# A binder for the NodB homology domain-containing protein

The target is a NodB homology domain-containing protein; the sequence shown may be one domain of it.

Target sequence: MCNWKRDEVVQDDLYVCFTMDCERIRKFSPPGGPETWELSEKAIRGFTEVLLAHGLVGTFFIVPETAHRHRELFLELEEEGFELGMHLHPQSFGDMRHGEYLGAYSYEEQVEILSQAVEVWAEAFGRRPRSFRPGNYSANDSTFRALYEVGFRQGSVSAPERVMPKYRAVWAGAYPYAHHAHPNFRLIPGDLDFYEVPTTEDWDRRTWNGRSAMELRVEMAGIGDHKQTIDKRIADMIERQIPVKTIVAITHNCFDYQDPDDPKRKTLEEMAAHLKEASERFGLRLCPATIEHIHRLADGGGI

Starting binder, the first current lead: MTEFEYKYNRILASLKGIIIALKAAGEMSPEEYREKLEEVAKEHGTEEERKAFLERYDARMEEVKKELE

Co-folded model of the target and the binder:
């Protein structure tokens, strides 16, 4: 019998996904969000300009109302290879009938809230979203199953080692690599057909009084910190022989990424350049990816 | 270290923080969490691995309870 060579090649790859949470303008968002829709547009356009110049792509997690505001822009960017997913803050959605964070709701309440949000998002794009990130990384043990029920099949829901019970973001001990979710327990893998791709972090460094690991969030650290996080996670995944190696960065639509002198744009450019240099140094093939791409490759769909 | 040990040792290492956060959120009692972990663990590993994990879990939980008194 001949051995199939394909399995050995898969372990050579590093999947890189840049993500942006696209919020409503600040007037209608929780703290954060762009001050104006003009700034939101500059953020989205500049982010994609930098990524495309480096041969990268990623996933937008889009609040339903923002999907309507920037419909034409997002459809244009999807043709460039970007994925359109959904982002949701229940307490700022629609008429604000939902006053809590997602993880505070029962399974049935989450299905109802998510279904309402999906309908608004789907009106903008003519189809249902399949990739999800919750506002504030808010979740409970029924959240992955609720997402699956509504039609989601992948996401970036978790921030491993985050402990923020006010937001229902309790991810201490969470499995930190890409995996299939468990339908009833958020911290470890299961066999639900929902692929979780956690935000990349350095767990040896803590932020916000120890309540979170230092995540790969473009705007919240300098390039030196981001390089350290990237290199540590690549080395860790190689040592542990993780079969689907991912780097997932996060940012928001709140910064003028079209301004060449903006320090956050410069950080984004330097992160993109570093990923190319680091992947070569560690002997991995850099694979630009969306969250959906990573799920398909994990299930063997991309061969 | 086995994949079972890696997955579940992270929970042990973070157990105090998990218990504090679940209580602060009003999400789950320590007893409910232990029952859920035991049930989920049946999906992974060998019977010997699960028994060893739960023994370590119970020992760690006793330490956590004392630290929180």

Every structure and every binding effect described here is computed, and none has been measured.

## Phe185, between the two helices

Problem: Does combining p.Ile11Phe and p.Lys36Met improve predicted binding to the target? In the starting binder, Ile11 on helix 1 rests against the target's Phe185. Lys36 on helix 2 also touches Phe185, forms a salt bridge with the target's Asp141 and hydrogen-bonds to the backbone of its Asn184.

Solution: No, it is predicted to make binding far worse, so the starting binder stays the current lead. The model no longer settles on a reliable placement, so no new contacts can be read. Methionine has no charge to offer Asp141, which may be part of the reason, but the two mutations are not separated.

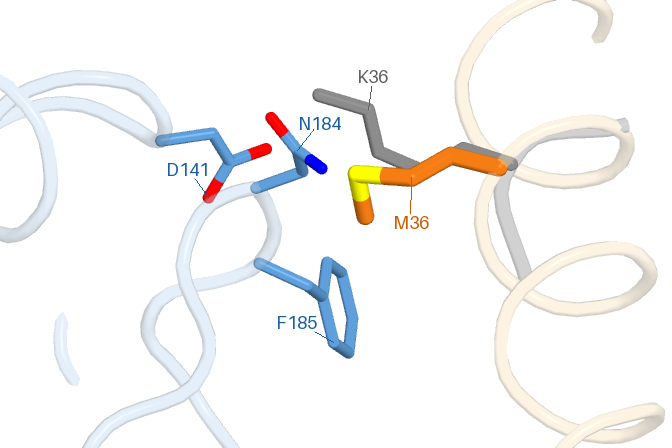
Close-up of p.Lys36Met laid onto the earlier design's pose, with the old side chain gray, the new one orange and the target's Asp141, Asn184 and Phe185 blue. Here and below, any dashes link polar atoms that lie close in one sampled model; a bond that most other predictions lack is treated as absent in the text.

Problem: Would p.Tyr6Trp with p.Leu37Ala leave the binder binding the target any differently from the current lead? Tyr6, on helix 1, lies against the target's Tyr175, Tyr177 and Arg240 and hydrogen-bonds to Tyr177. Leu37, on helix 2, covers Phe185.

Solution: No, the prediction is essentially no different, and the lead stays. Trp6 keeps the three neighbors and adds the target's Pro176, but loses the hydrogen bond. Ala37 has no lasting contact, and the binder's Ser14 loses its hydrogen bond to the target's Glu161. The broader aromatic surface may offset these losses.

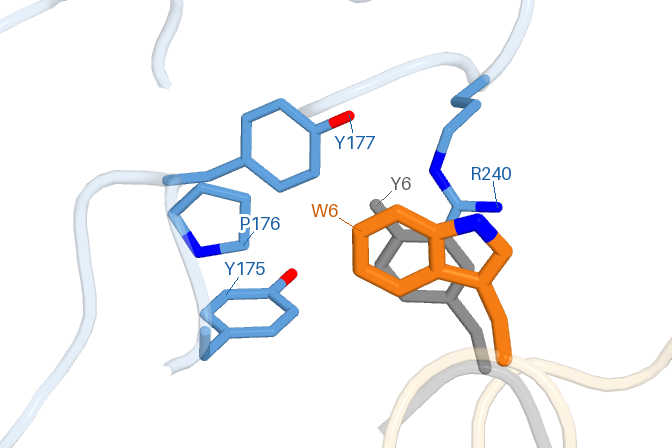
Close-up of p.Tyr6Trp beside the target's Tyr175, Pro176, Tyr177 and Arg240.

## Along helix 1 and across to His182

Problem: Tell me whether p.Gly17Tyr plus p.Glu43Thr leaves the binder binding the target better or worse than the current lead, as predicted. Gly17, on helix 1, only grazes the target's Val163. Glu43, near the end of helix 2, contacts the target's His182 and hydrogen-bonds to it.

Solution: Neither; predicted binding looks about equal, and the lead is unchanged. Tyr17 makes only slight contact with Val163 and Ala172, while Thr43 merely grazes His182. One reading is that neither position contributes much here, though opposing effects could also cancel.

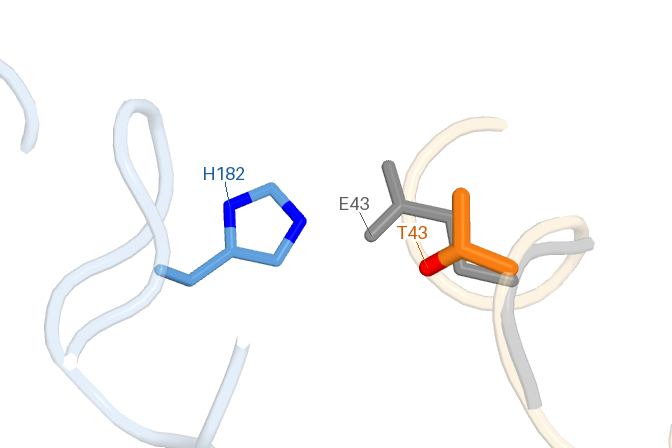
Close-up of p.Glu43Thr beside the target's His182.

Problem: Does the trio p.Glu3Leu, p.Tyr6Trp and p.Arg10Lys improve predicted binding? All three sit on helix 1. Glu3 forms a salt bridge with the target's Arg240, and Tyr6 has the contacts already described. Arg10 forms a salt bridge with Glu161, touches Gly173 and Pro176, and hydrogen-bonds to the backbone of Ala174.

Solution: No, it is predicted to make binding worse, and the lead stays. Leu3 turns to Tyr175, and Trp6 again trades its hydrogen bond for contact with Pro176. Lys10 keeps the salt bridge but loses Gly173 and the hydrogen bond to Ala174. The net loss of polar links is a plausible cause, but it can't be pinned on one mutation.

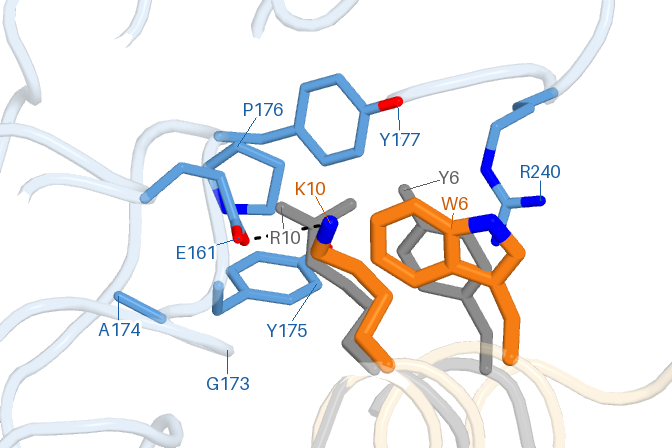
Close-up of p.Tyr6Trp and p.Arg10Lys beside the target's Glu161, Gly173, Ala174, Tyr175, Pro176, Tyr177 and Arg240.

## The far end of helix 1

Problem: Would p.Ala25Thr leave the binder binding the target any differently from the current lead? Ala25 touches the target's Arg168 and hydrogen-bonds to it through its own backbone.

Solution: Yes, far more strongly, according to the prediction, and this design becomes the current lead. Thr25 reaches both Pro165 and Arg168, probably because its side chain is larger. Yet the backbone hydrogen bond goes, as do Glu3's salt bridge with Arg240 and the binder's Ala21 contact with Pro165. The contacts alone don't account for so large a gain.

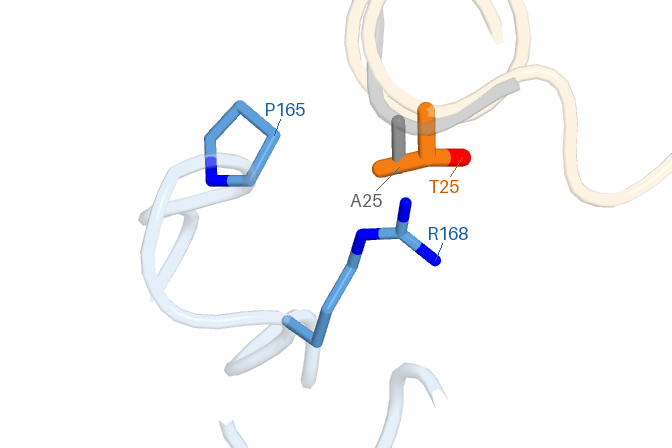
Close-up of p.Ala25Thr beside the target's Pro165 and Arg168.

## The middle of the interface and its edges

Problem: Tell me whether p.Lys7Ile with p.Ile11Gln leaves the binder binding the target better or worse than the current lead, as predicted. On helix 1, Lys7 lies along the target's Tyr175 and Pro189, and Ile11 against Phe185.

Solution: Neither; the two are predicted to bind about equally, and the lead stays. Ile7 keeps its neighbors and adds the target's Ile188. Gln11 gives up Phe185 for a hydrogen bond to the backbone of Gly173. A nonpolar gain at one position may balance a nonpolar loss at the other.

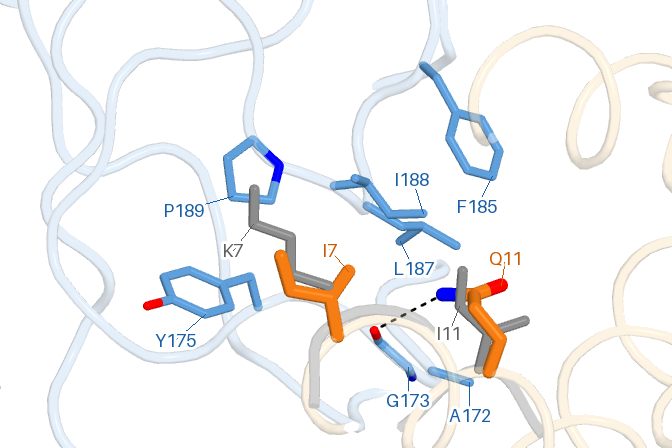
Close-up of p.Lys7Ile and p.Ile11Gln beside the target's Ala172, Gly173, Tyr175, Phe185, Leu187, Ile188 and Pro189.

Problem: Does pairing p.Gly17Lys with p.Tyr33Phe improve predicted binding? Gly17 still only grazes Val163. Tyr33, on helix 2, rests against Phe185.

Solution: Yes, it is predicted to bind better and becomes the current lead. Phe33 touches both Phe185 and the target's Leu187, and a side chain without a hydroxyl plausibly suits such nonpolar neighbors. Lys17 sits near the target's Arg206, where like charges offer no obvious benefit. The two contributions remain unseparated.

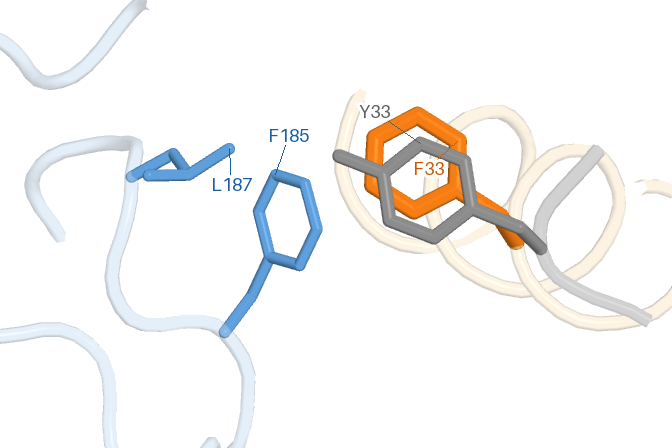
Close-up of p.Tyr33Phe beside the target's Phe185 and Leu187.

Problem: Would p.Ala24Tyr, p.Glu27Asn and p.Glu43Thr together leave the binder binding the target any differently from the current lead? Ala24, on helix 1, touches Pro165. Glu27, in the loop between the helices, forms a salt bridge with the target's Arg186 but sits near the like-charged Asp141. Glu43 still engages His182.

Solution: Yes, more weakly, by prediction, so the lead stays. Tyr24 reaches Pro165 and the target's Lys166, and Lys17 gains contact with Val163. But Asn27 only skims Arg168, and Thr43 has no lasting contact. Losing Glu27's charge opposite Arg186 may matter, though three changes are mixed.

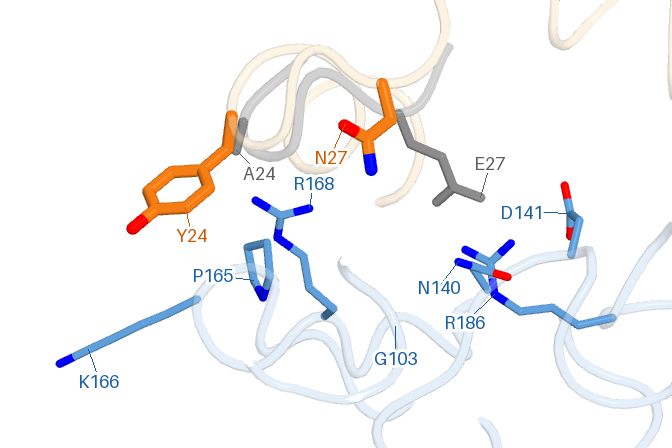
Close-up of p.Ala24Tyr and p.Glu27Asn beside the target's Gly103, Asn140, Asp141, Pro165, Lys166, Arg168 and Arg186.

Problem: Tell me whether p.Tyr6Arg, p.Ser14Lys and p.Lys17Tyr leave the binder binding the target better or worse than the current lead, as predicted. All are on helix 1. Tyr6 keeps its original contacts. Ser14 touches Ala172 and hydrogen-bonds to Glu161 and to the backbone of Gly173. Lys17 sits near Arg206.

Solution: Neither; the prediction is about equal, and the lead holds. Arg6 touches Tyr175 and hydrogen-bonds to the backbone of Arg240. Lys14 contacts Glu161, Ala172 and Gly173 and forms a salt bridge with Glu161, as opposite charges can. Tyr17 only brushes Val163 and Ala172, and the binder's His44 loses its hydrogen bond to the backbone of Pro189. Gains and losses may cancel.

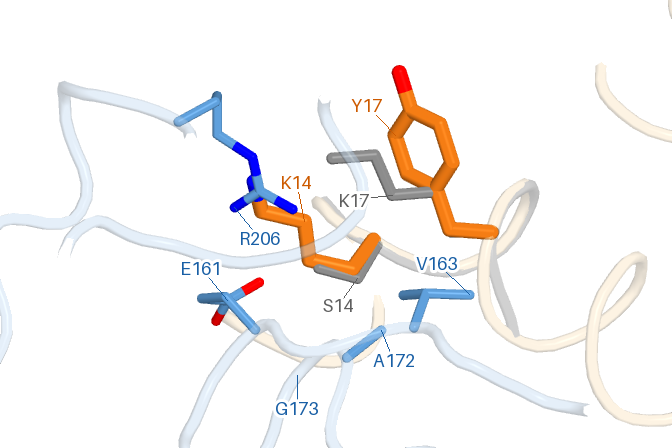
Close-up of p.Ser14Lys and p.Lys17Tyr beside the target's Glu161, Val163, Ala172, Gly173 and Arg206.

## Around Ile188 and Pro189

Problem: Does the set p.Lys7Ile, p.Ser29Thr and p.His44Tyr improve predicted binding? Lys7 lies along Tyr175 and Pro189. Ser29, in the loop between the helices, has no lasting contact. His44, just after helix 2, hydrogen-bonds to the backbone of Pro189.

Solution: No, it's predicted to be roughly neutral, and the lead stays. Ile7 adds Ile188, Tyr44 touches Ile188 while keeping the hydrogen bond, and Glu3 now contacts Tyr175. Thr29 still touches nothing lasting, and the binder's Tyr8 and Ile11 both let go of Ile188. Nonpolar contact seems to be redistributed rather than clearly increased.

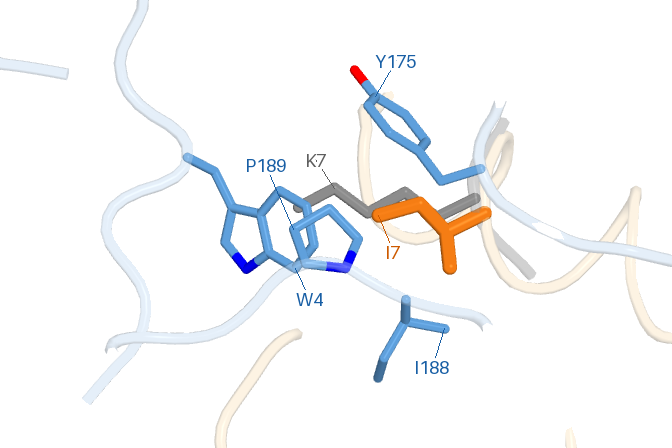
Close-up of p.Lys7Ile beside the target's Trp4, Tyr175, Ile188 and Pro189.

Problem: Would p.Lys7Ile alone leave the binder binding the target any differently from the current lead? The lysine's neighbors are again Tyr175 and Pro189.

Solution: No, essentially no differently, by prediction, and the lead stays. Ile7 again adds Ile188, but Tyr8 and Ile11 lose it, and His44 loses its hydrogen bond to Pro189. The new nonpolar contact is probably offset by these losses.

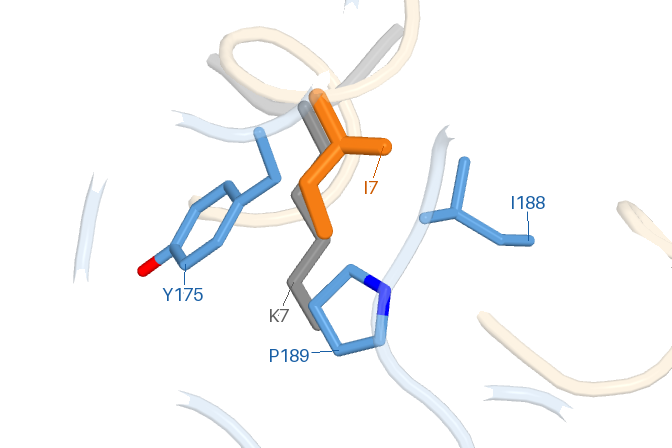
Close-up of p.Lys7Ile as a single mutation beside the target's Tyr175, Ile188 and Pro189.

Problem: Tell me whether p.Lys7Ile, p.Val40Thr and p.His44Arg leave the binder binding the target better or worse than the current lead, as predicted. Val40, on helix 2, touches His182, Phe185 and Ile188; Lys7 and His44 have the contacts just described.

Solution: Better, by prediction, and this becomes the current lead. Ile7 behaves as before. Thr40 keeps Phe185 and Ile188 but leaves His182, Arg44 retains the hydrogen bond to Pro189, and Lys36 gains contact with Asp141. Tyr6 loses its hydrogen bond to Tyr177, and Tyr8 and Ile11 lose Ile188. Since p.Lys7Ile alone is neutral, the gain needs at least one of the other two mutations; the contacts don't show which.

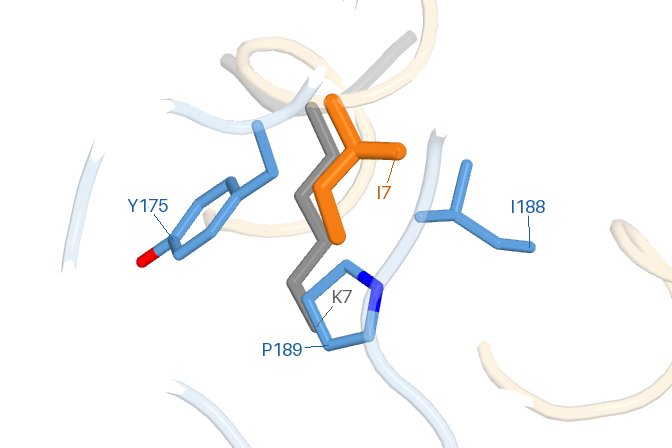
Close-up of p.Lys7Ile, made together with p.Val40Thr and p.His44Arg, beside the target's Tyr175, Ile188 and Pro189.

## Helix 1 from end to end

Problem: Does combining p.Ile7Val, p.Ala21Glu and p.Glu27Arg improve predicted binding? Ile7 touches Tyr175, Ile188 and Pro189. Ala21 rests against the target's Val170. Glu27 still pairs with Arg186 near Asp141.

Solution: No, it is predicted to make binding worse, and the lead stays. Val7 keeps all three neighbors, and Glu21 still touches Val170. Arg27 reverses the charges, pairing with Asp141 but crowding Arg186. Ala24 and Thr25 lose Pro165, and Thr25 also loses Arg168. Those lost contacts are a likely cause, whichever mutation provokes them.

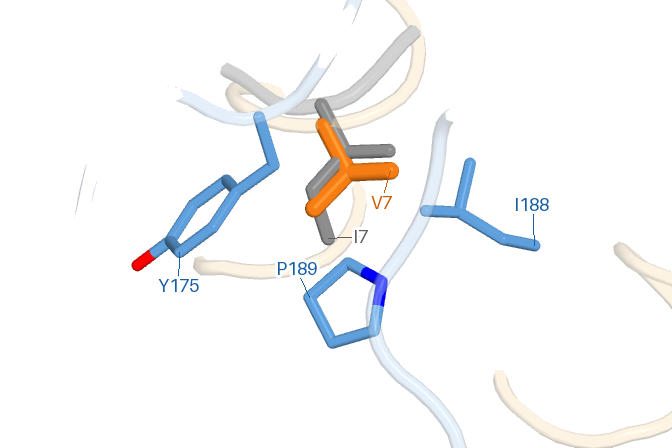
Close-up of p.Ile7Val beside the target's Tyr175, Ile188 and Pro189.

Problem: Would p.Tyr6Phe leave the binder binding the target any differently from the current lead? Tyr6 now touches Tyr175, Tyr177 and Arg240 without a hydrogen bond.

Solution: No, essentially no differently, by prediction, so the lead stays. Phe6 keeps those neighbors and adds Pro176. The aromatic ring remains, and the hydroxyl was making no hydrogen bond to lose.

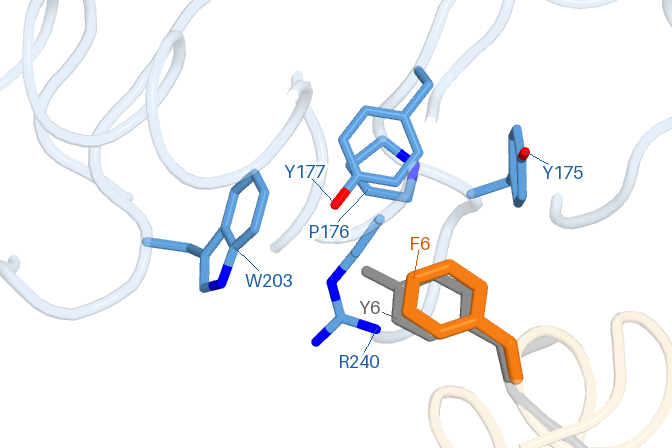
Close-up of p.Tyr6Phe beside the target's Tyr175, Pro176, Tyr177, Trp203 and Arg240.

## The overall best

The best design carries p.Lys7Ile, p.Gly17Lys, p.Ala25Thr, p.Tyr33Phe, p.Val40Thr and p.His44Arg, and is predicted to bind far more strongly than the starting binder.

Final binder sequence: MTEFEYIYNRILASLKKIIIALKATGEMSPEEFREKLEETAKERGTEEERKAFLERYDARMEEVKKELE

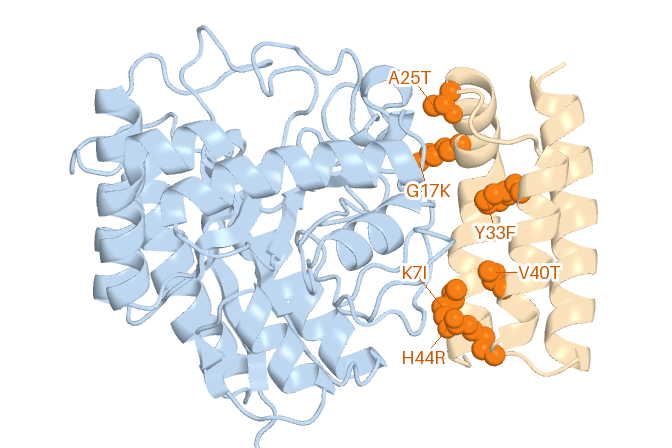
The whole final complex, with the target pale blue, the binder pale orange and the side chains that differ from the start shown as orange spheres.

## What this target wants from a binder

The predictions most clearly favor threonine at position 25, against Pro165 and Arg168: it is the only single mutation here with a predicted gain. Around Phe185, Leu187 and Ile188 they favor mostly nonpolar side chains, with phenylalanine at 33 and threonine at 40, though each arrives alongside other changes. Position 7 accepts lysine or isoleucine about equally.

Charge appears to matter at the rim. Lys36 faces Asp141, Arg10 faces Glu161 and Glu27 faces Arg186. Replacements at these positions appear only in combinations predicted to be worse, so keeping the charges is the cautious choice, not a proven need. At 44, arginine keeps the hydrogen bond to Pro189's backbone and belongs to a favorable set.

Position 6 is tolerant: phenylalanine alone is neutral, and tryptophan and arginine each appear in a neutral combination. Positions 21 and 24 suit small alanines so far; the larger replacements tried come only in weaker sets. What the predictions advise against is giving up charge pairs at the rim, or disturbing the contacts with Pro165 and Arg168.